The target is an RBD domain-containing protein from Spiruromorpha.

Target sequence: MDLNRRHEYCNTFHVEYYDEYGRAIGIPEKVQPIPGQKLRDCLEHRLRQRGLTPSTVLFFVENSRTPLPDNCDANFLSGQRIVTRGIFRQNLF

Starting minibinder: NELIEYFQQVLDVFDGYDLKEQKQILYDASVLIELMAKHGGSGNKAVKEYFQNRDELVKKKEKELEKFVKENPDKLKDYLIDLFDKEILN

This is the structural model for those sequences.
């Protein structure tokens, strides 16, 4: 039995949620997106359950400070750890 | 346009980072901007290729920009703006 074969069919990624103060909310979750599901859509309900507004959150690979394009297929994140962070936007208007 | 939207997200976070963080975002964002442009502005295809080759792509970009970053630490944002402008014209 090839155990890596089982793991290859589990299209999941891990996500950690942080509030606007940089504090972790809850525990990390394992997420299995629906085929073709966009990243922001995949996490929208989970973000709202934690009191986060999905439109004010950016997505990062763990230990990265570079935002990900959030309209990507969440299935491409298989095996990754993703961090959600709120952004503080200055009032420019 | 996905590339325009992504570039705005990069700019939204850039000024809030220190120099060390700005160097890292310079390398990663440059790779993602170039990949999106390669794929007609597609974030989806860019992210797929990015995760398949991230370490190699970022390391190559870091090596490519090593001299520029050393000599121009105050122009990293300008580099990103110039890169974006070039890629939009293509």

However plausible they seem, the structures and binding effects described here are computed predictions, not measurements.

Problem: In the starting binder, Y6 hydrogen-bonds to the backbone of target P67 and lies against P67, L68 and P69. Binder N44 bonds to the backbone of target D73 and touches C72, D73 and F76. True or false: Y6F/N44G weakens predicted binding.

Solution: True, and greatly, so the starting design remains the current lead. F6 touches target T66, L68 and P69, while G44 hardly reaches the target. Losing both hydrogen bonds is a likely cause, though this step cannot divide the blame between the changes.

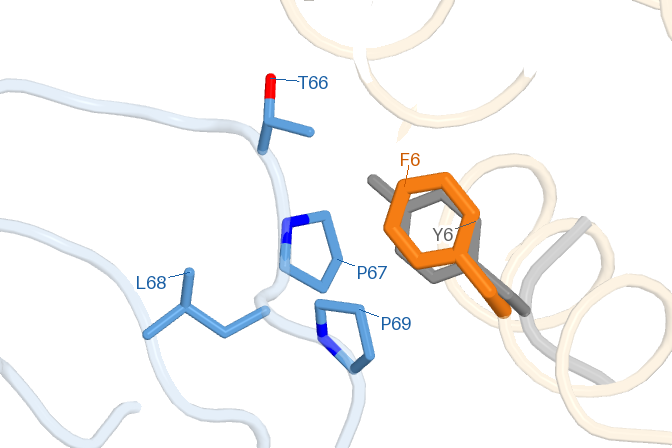
Y6F is shown with the old side chain gray, the new one orange, and target T66, P67, L68 and P69 blue. Here and below, any dashes link polar atoms that lie close in one sampled model; the text goes by what most predictions agree on, which may be fewer bonds.

Problem: Binder Q24 only grazes target T66. What is the expected affinity change for Q24L?

Solution: None to speak of, and Q24 stays. Leucine is just as peripheral. Hydrogen bonds from binder E2 to target N71 and binder D28 to target T66 disappear at no apparent cost.

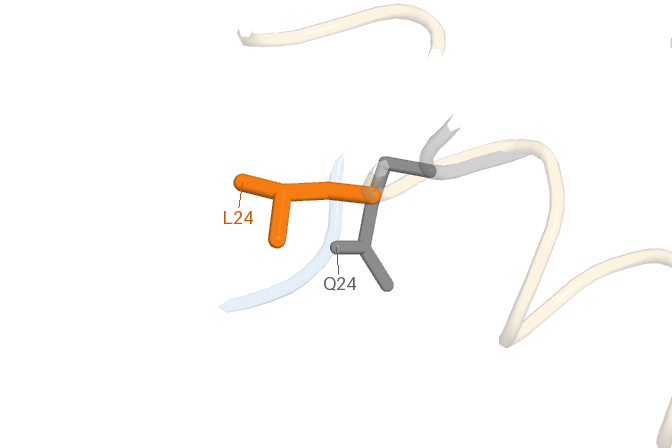
Q24L is shown with no target residue near enough to draw.

Problem: Binder Y6, in helix 1, bonds to the target's P67 backbone and rests along P67 to P69. Is the Y6W variant predicted to be a stronger binder than the current lead, or a weaker one?

Solution: A stronger one, and Y6W is carried forward. W6 keeps the backbone bond and sits against target P69. Its indole NH presumably replaces the tyrosine hydroxyl as donor, but the contacts, which thin out overall, do not explain the gain.

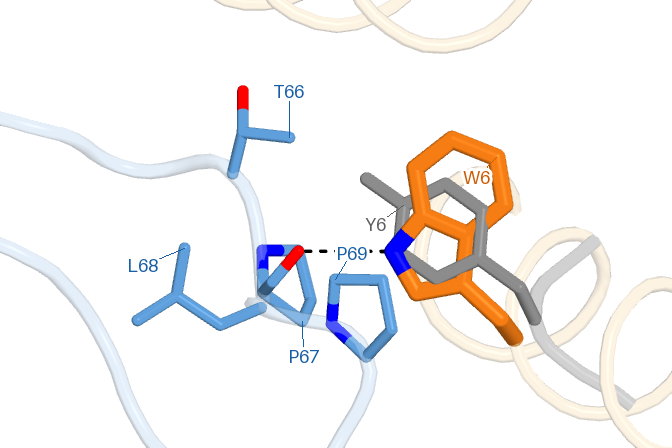
Y6W appears beside target T66, P67, L68 and P69.

Problem: Binder N44, in helix 3, bonds to the target's D73 backbone and touches F76. Briefly, what does N44Y do to modelled binding?

Solution: It impairs it severely, so N44 stays. Tyrosine touches target D73 and F76 but makes no hydrogen bond. As with glycine earlier, the loss suggests that the compact amide's bond matters.

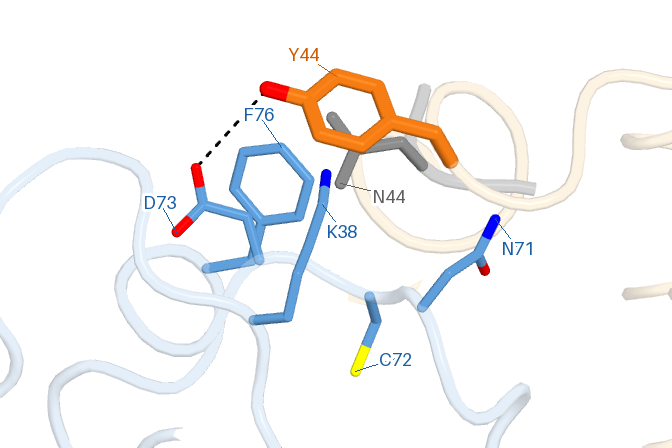
N44Y is drawn among target K38, N71, C72, D73 and F76.

Problem: Binder W6 bonds to the target's P67 backbone and leans on P69. Does W6V make the binder stickier in the prediction?

Solution: No, far less sticky, and W6 is retained. The variant cannot be placed reliably on the target, so its contacts are unknown. Valine offers neither a broad ring nor a side-chain donor, which may be why.

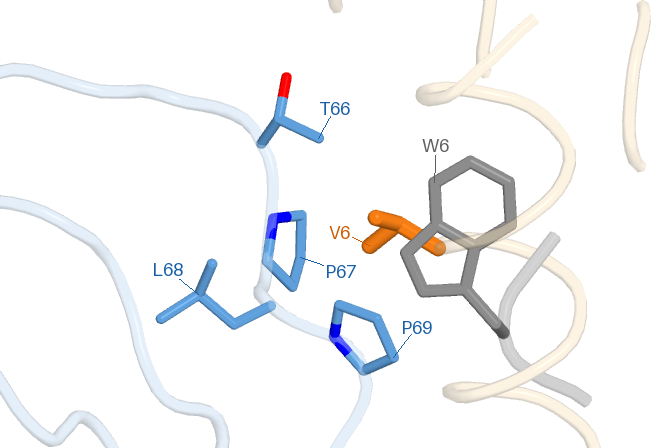
W6V is shown with target T66, P67, L68 and P69.

Problem: Binder E21, in helix 2, forms a salt bridge with target R65. Is E21N a predicted gain-of-affinity change?

Solution: No, computed affinity is about the same, and E21 stays. Neutral N21 still touches R65, while binder V13 and Y17 pick up target F60 and L92, respectively. Either the salt bridge adds little or these contacts offset its loss.

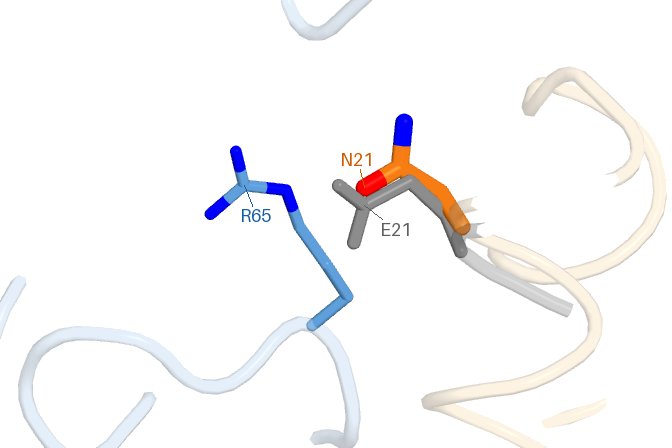
E21N appears next to target R65.

Problem: Binder K48, in helix 3, lies against target F76. True or false: K48I is expected to make a weaker binder.

Solution: True, much weaker, so K48 remains. Isoleucine also touches F76, leaving the drop unexplained by contacts alone. A long, flexible, positively charged side chain may suit this aromatic ring better than a short, branched one.

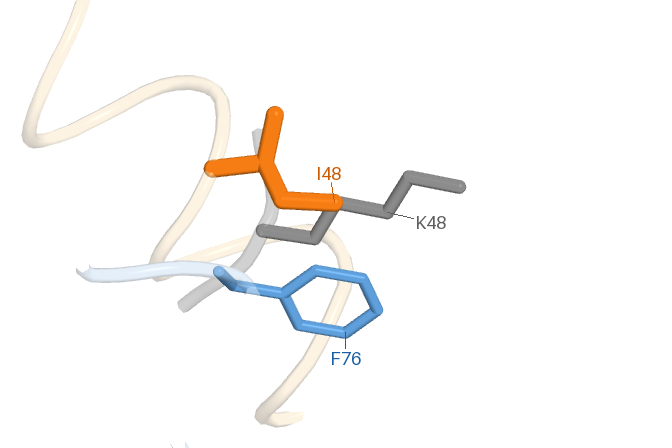
K48I is drawn beside target F76.

Problem: Binder E2, in helix 1, touches and hydrogen-bonds to target N71. How is affinity expected to change with E2D?

Solution: Hardly at all, and E2 is kept. Aspartate preserves both interactions, so the shorter acid apparently reaches well enough.

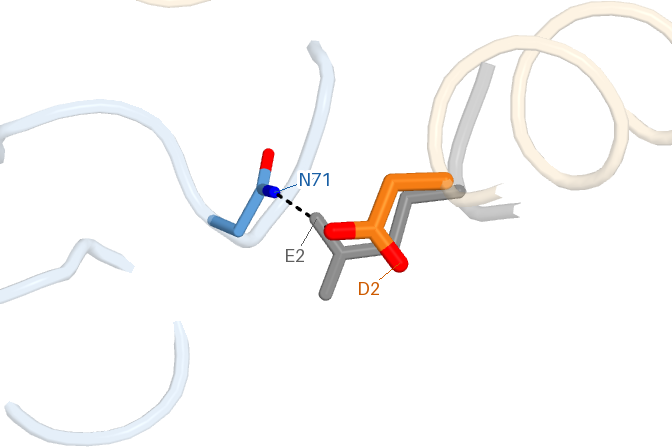
E2D is shown near target N71.

Problem: Binder R54, in helix 3, only brushes target V61, E62 and S64. Which better describes the modelled R54S variant, a stronger binder than the current lead or a weaker one?

Solution: Neither; it is predicted to bind equivalently, and R54 stays. Serine makes no lasting contact, suggesting that the arginine contributes little in this design.

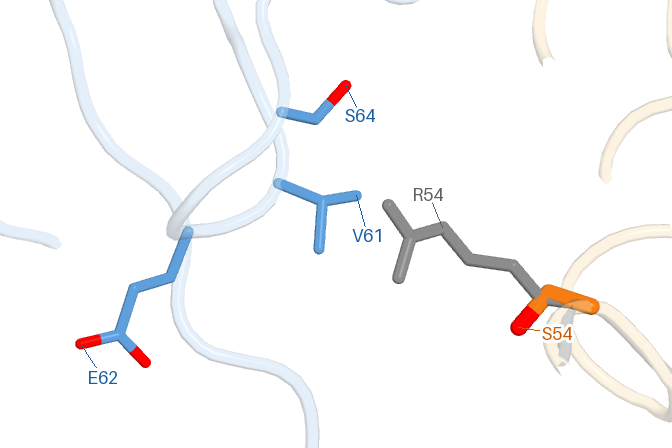
R54S appears with target V61, E62 and S64.

Problem: Binder G43, in helix 3, has no consistent contact with the target. In brief, how does G43I affect predicted binding?

Solution: It improves it, and G43I joins Y6W in the current lead. I43 settles against target P69 and C72, and binder D28 regains its bond to target T66. The added side chain probably covers nonpolar surface that glycine leaves open.

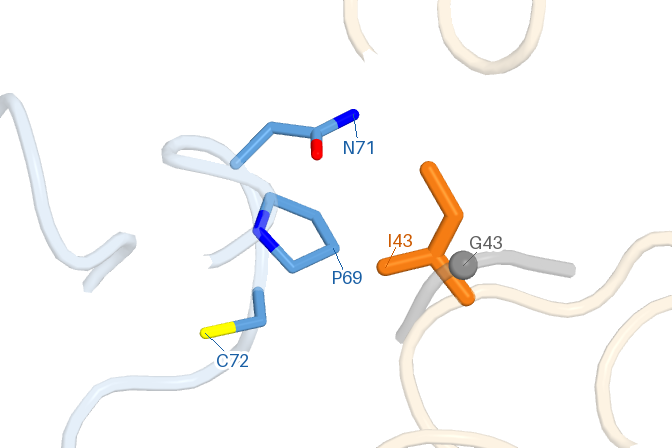
G43I is drawn with target P69, N71 and C72.

Problem: Binder F51, in helix 3, nestles among target V61, L68, L77 and Q80. Is F51Y expected to make the binder stickier?

Solution: No, less sticky, so the change is dropped. Tyrosine keeps target V61 and L68 but loses L77 and Q80. Its hydroxyl may fit poorly in this largely hydrophobic patch.

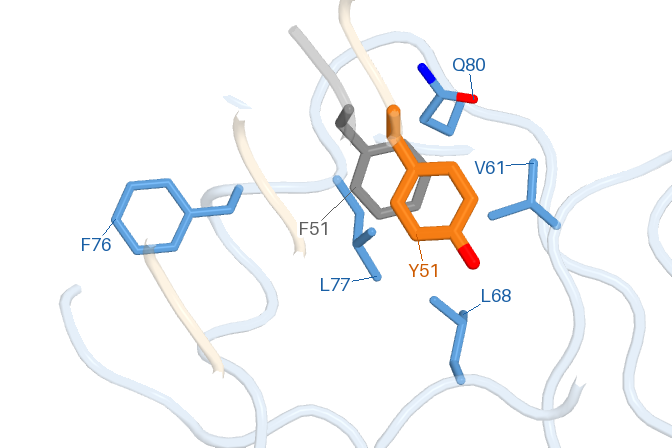
F51Y is shown amid target V61, L68, F76, L77 and Q80.

Problem: Binder V10, in helix 1, scarcely reaches target T66 and P67. Does V10I bring a gain in computed affinity?

Solution: No, it is essentially unchanged, and V10 stays. The larger isoleucine meets target P67, while binder Y17 loses a contact with target F93. These may be small effects that cancel.

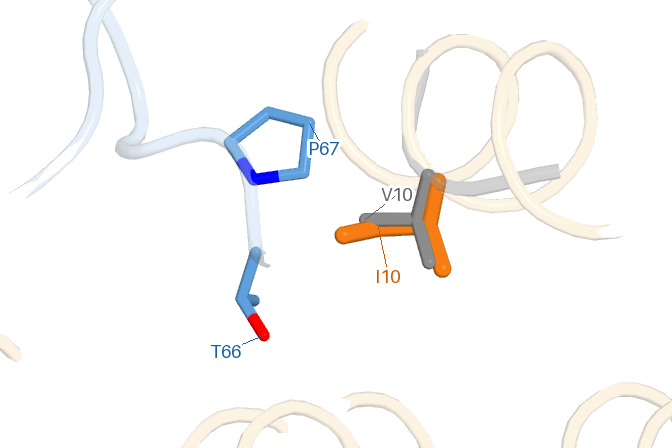
V10I appears beside target T66 and P67.

Problem: Binder D28, in helix 2, hydrogen-bonds to target S64 and T66, while binder F51 touches target V61, L68, L77 and Q80. True or false: D28E/F51L weakens predicted binding.

Solution: False, it strengthens it, and both changes enter the current lead. E28 keeps those bonds and adds others to the backbone of target R65 and T66, while L51 retains only target L77. Binder V10 now meets target P67, and binder Q24 engages target N63 and R65. Glutamate's longer reach plausibly helps, but neither change is tested alone, so the credit belongs to the pair.

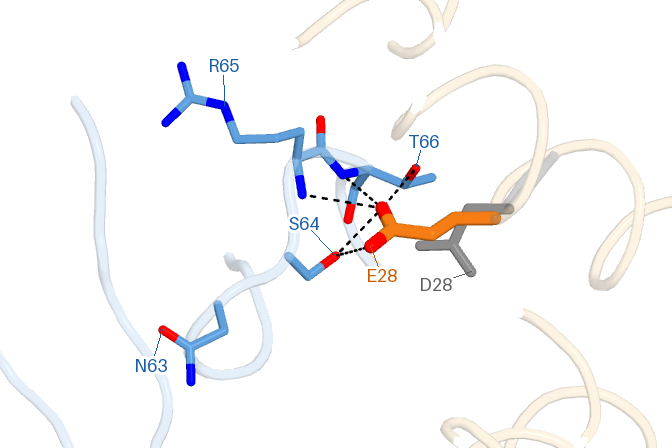
D28E is drawn alongside target N63, S64, R65 and T66.

Problem: Binder E2 hydrogen-bonds to target N71. What affinity change is expected for E2R?

Solution: Nothing appreciable, so E2 remains. Arginine touches N71 and trades the hydrogen bond for a salt bridge with target D70. The position seems to accept either charge.

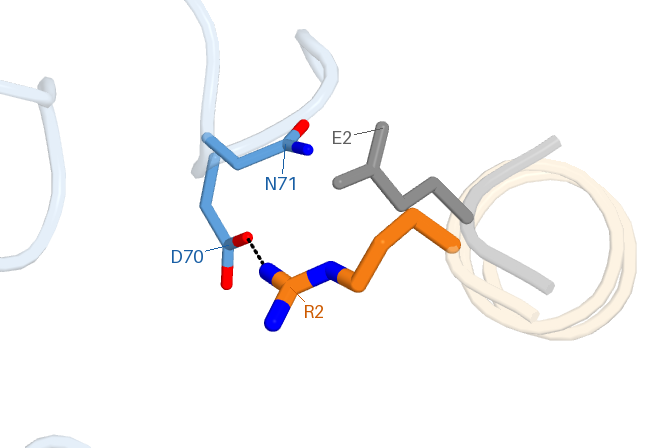
E2R is shown with target D70 and N71.

Problem: Binder Q24, in helix 2, now bonds to the target's N63 backbone and touches R65. Is the Q24D variant modelled as stronger or weaker than the current lead?

Solution: Neither; predicted binding is comparable, and Q24 stays. Aspartate touches R65 but loses the backbone bond. That bond may be minor, or a negative charge near the arginine may compensate.

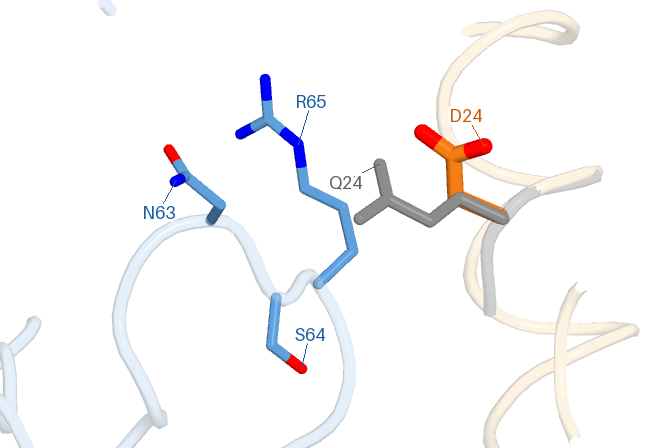
Q24D appears near target N63, S64 and R65.

Problem: Binder V47, in helix 3, rests on target P69 and C72. Briefly, what does V47I mean for predicted binding?

Solution: No real effect, and V47 is kept. Isoleucine holds P69 but gives up C72, while binder L51 gains target Q80, apparently an even trade.

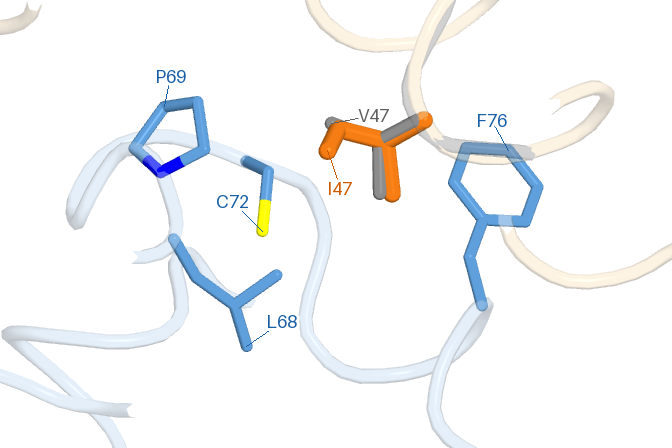
V47I is drawn with target L68, P69, C72 and F76.

Problem: Binder K48 still lies against target F76. Does K48R make the modelled binder stickier?

Solution: No, about equally sticky, so K48 stays. Arginine keeps the F76 contact. Set beside the isoleucine result, this suggests that length, positive charge or both matter here.

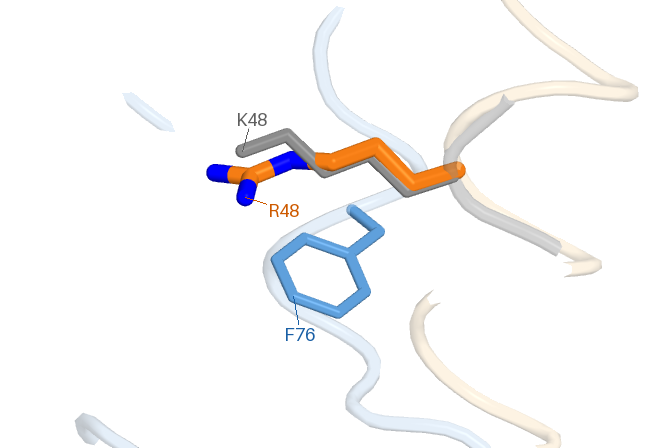
K48R is shown beside target F76.

The best design overall carries Y6W/D28E/G43I/F51L. It is predicted to bind far better than the start, with a confidently modelled interface.

Final sequence: NELIEWFQQVLDVFDGYDLKEQKQILYEASVLIELMAKHGGSINKAVKEYLQNRDELVKKKEKELEKFVKENPDKLKDYLIDLFDKEILN

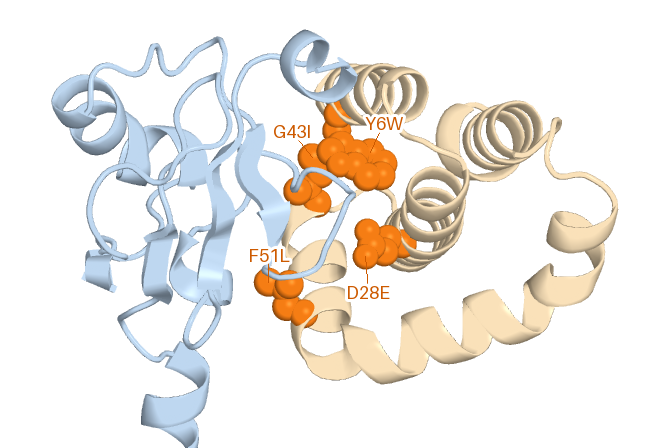
The final complex shows the target in pale blue and the binder in pale orange, with side chains that differ from the start as orange spheres.

The predictions favor a binder that hydrogen-bonds to the backbone of the target's E62 to D73 loop and covers the nonpolar surface on and beside it. Binder position 6 does best with tryptophan, an aromatic donor to target P67, and position 44 with asparagine, which bonds to target D73. Isoleucine at binder 43 and valine at 47 cover target P69 and C72, and lysine or arginine at binder 48 suits target F76. Binder E28, reaching target S64 to T66, is favored together with binder L51 against target L77.

Binder positions 2, 10, 21, 24, 47 and 54 tolerate the alternatives tried, without predicted gain. The changes to avoid, on these predictions, are valine at 6, tyrosine at 44 or 51, isoleucine at 48, and the Y6F/N44G pair, which strips away bonds to the target's backbone.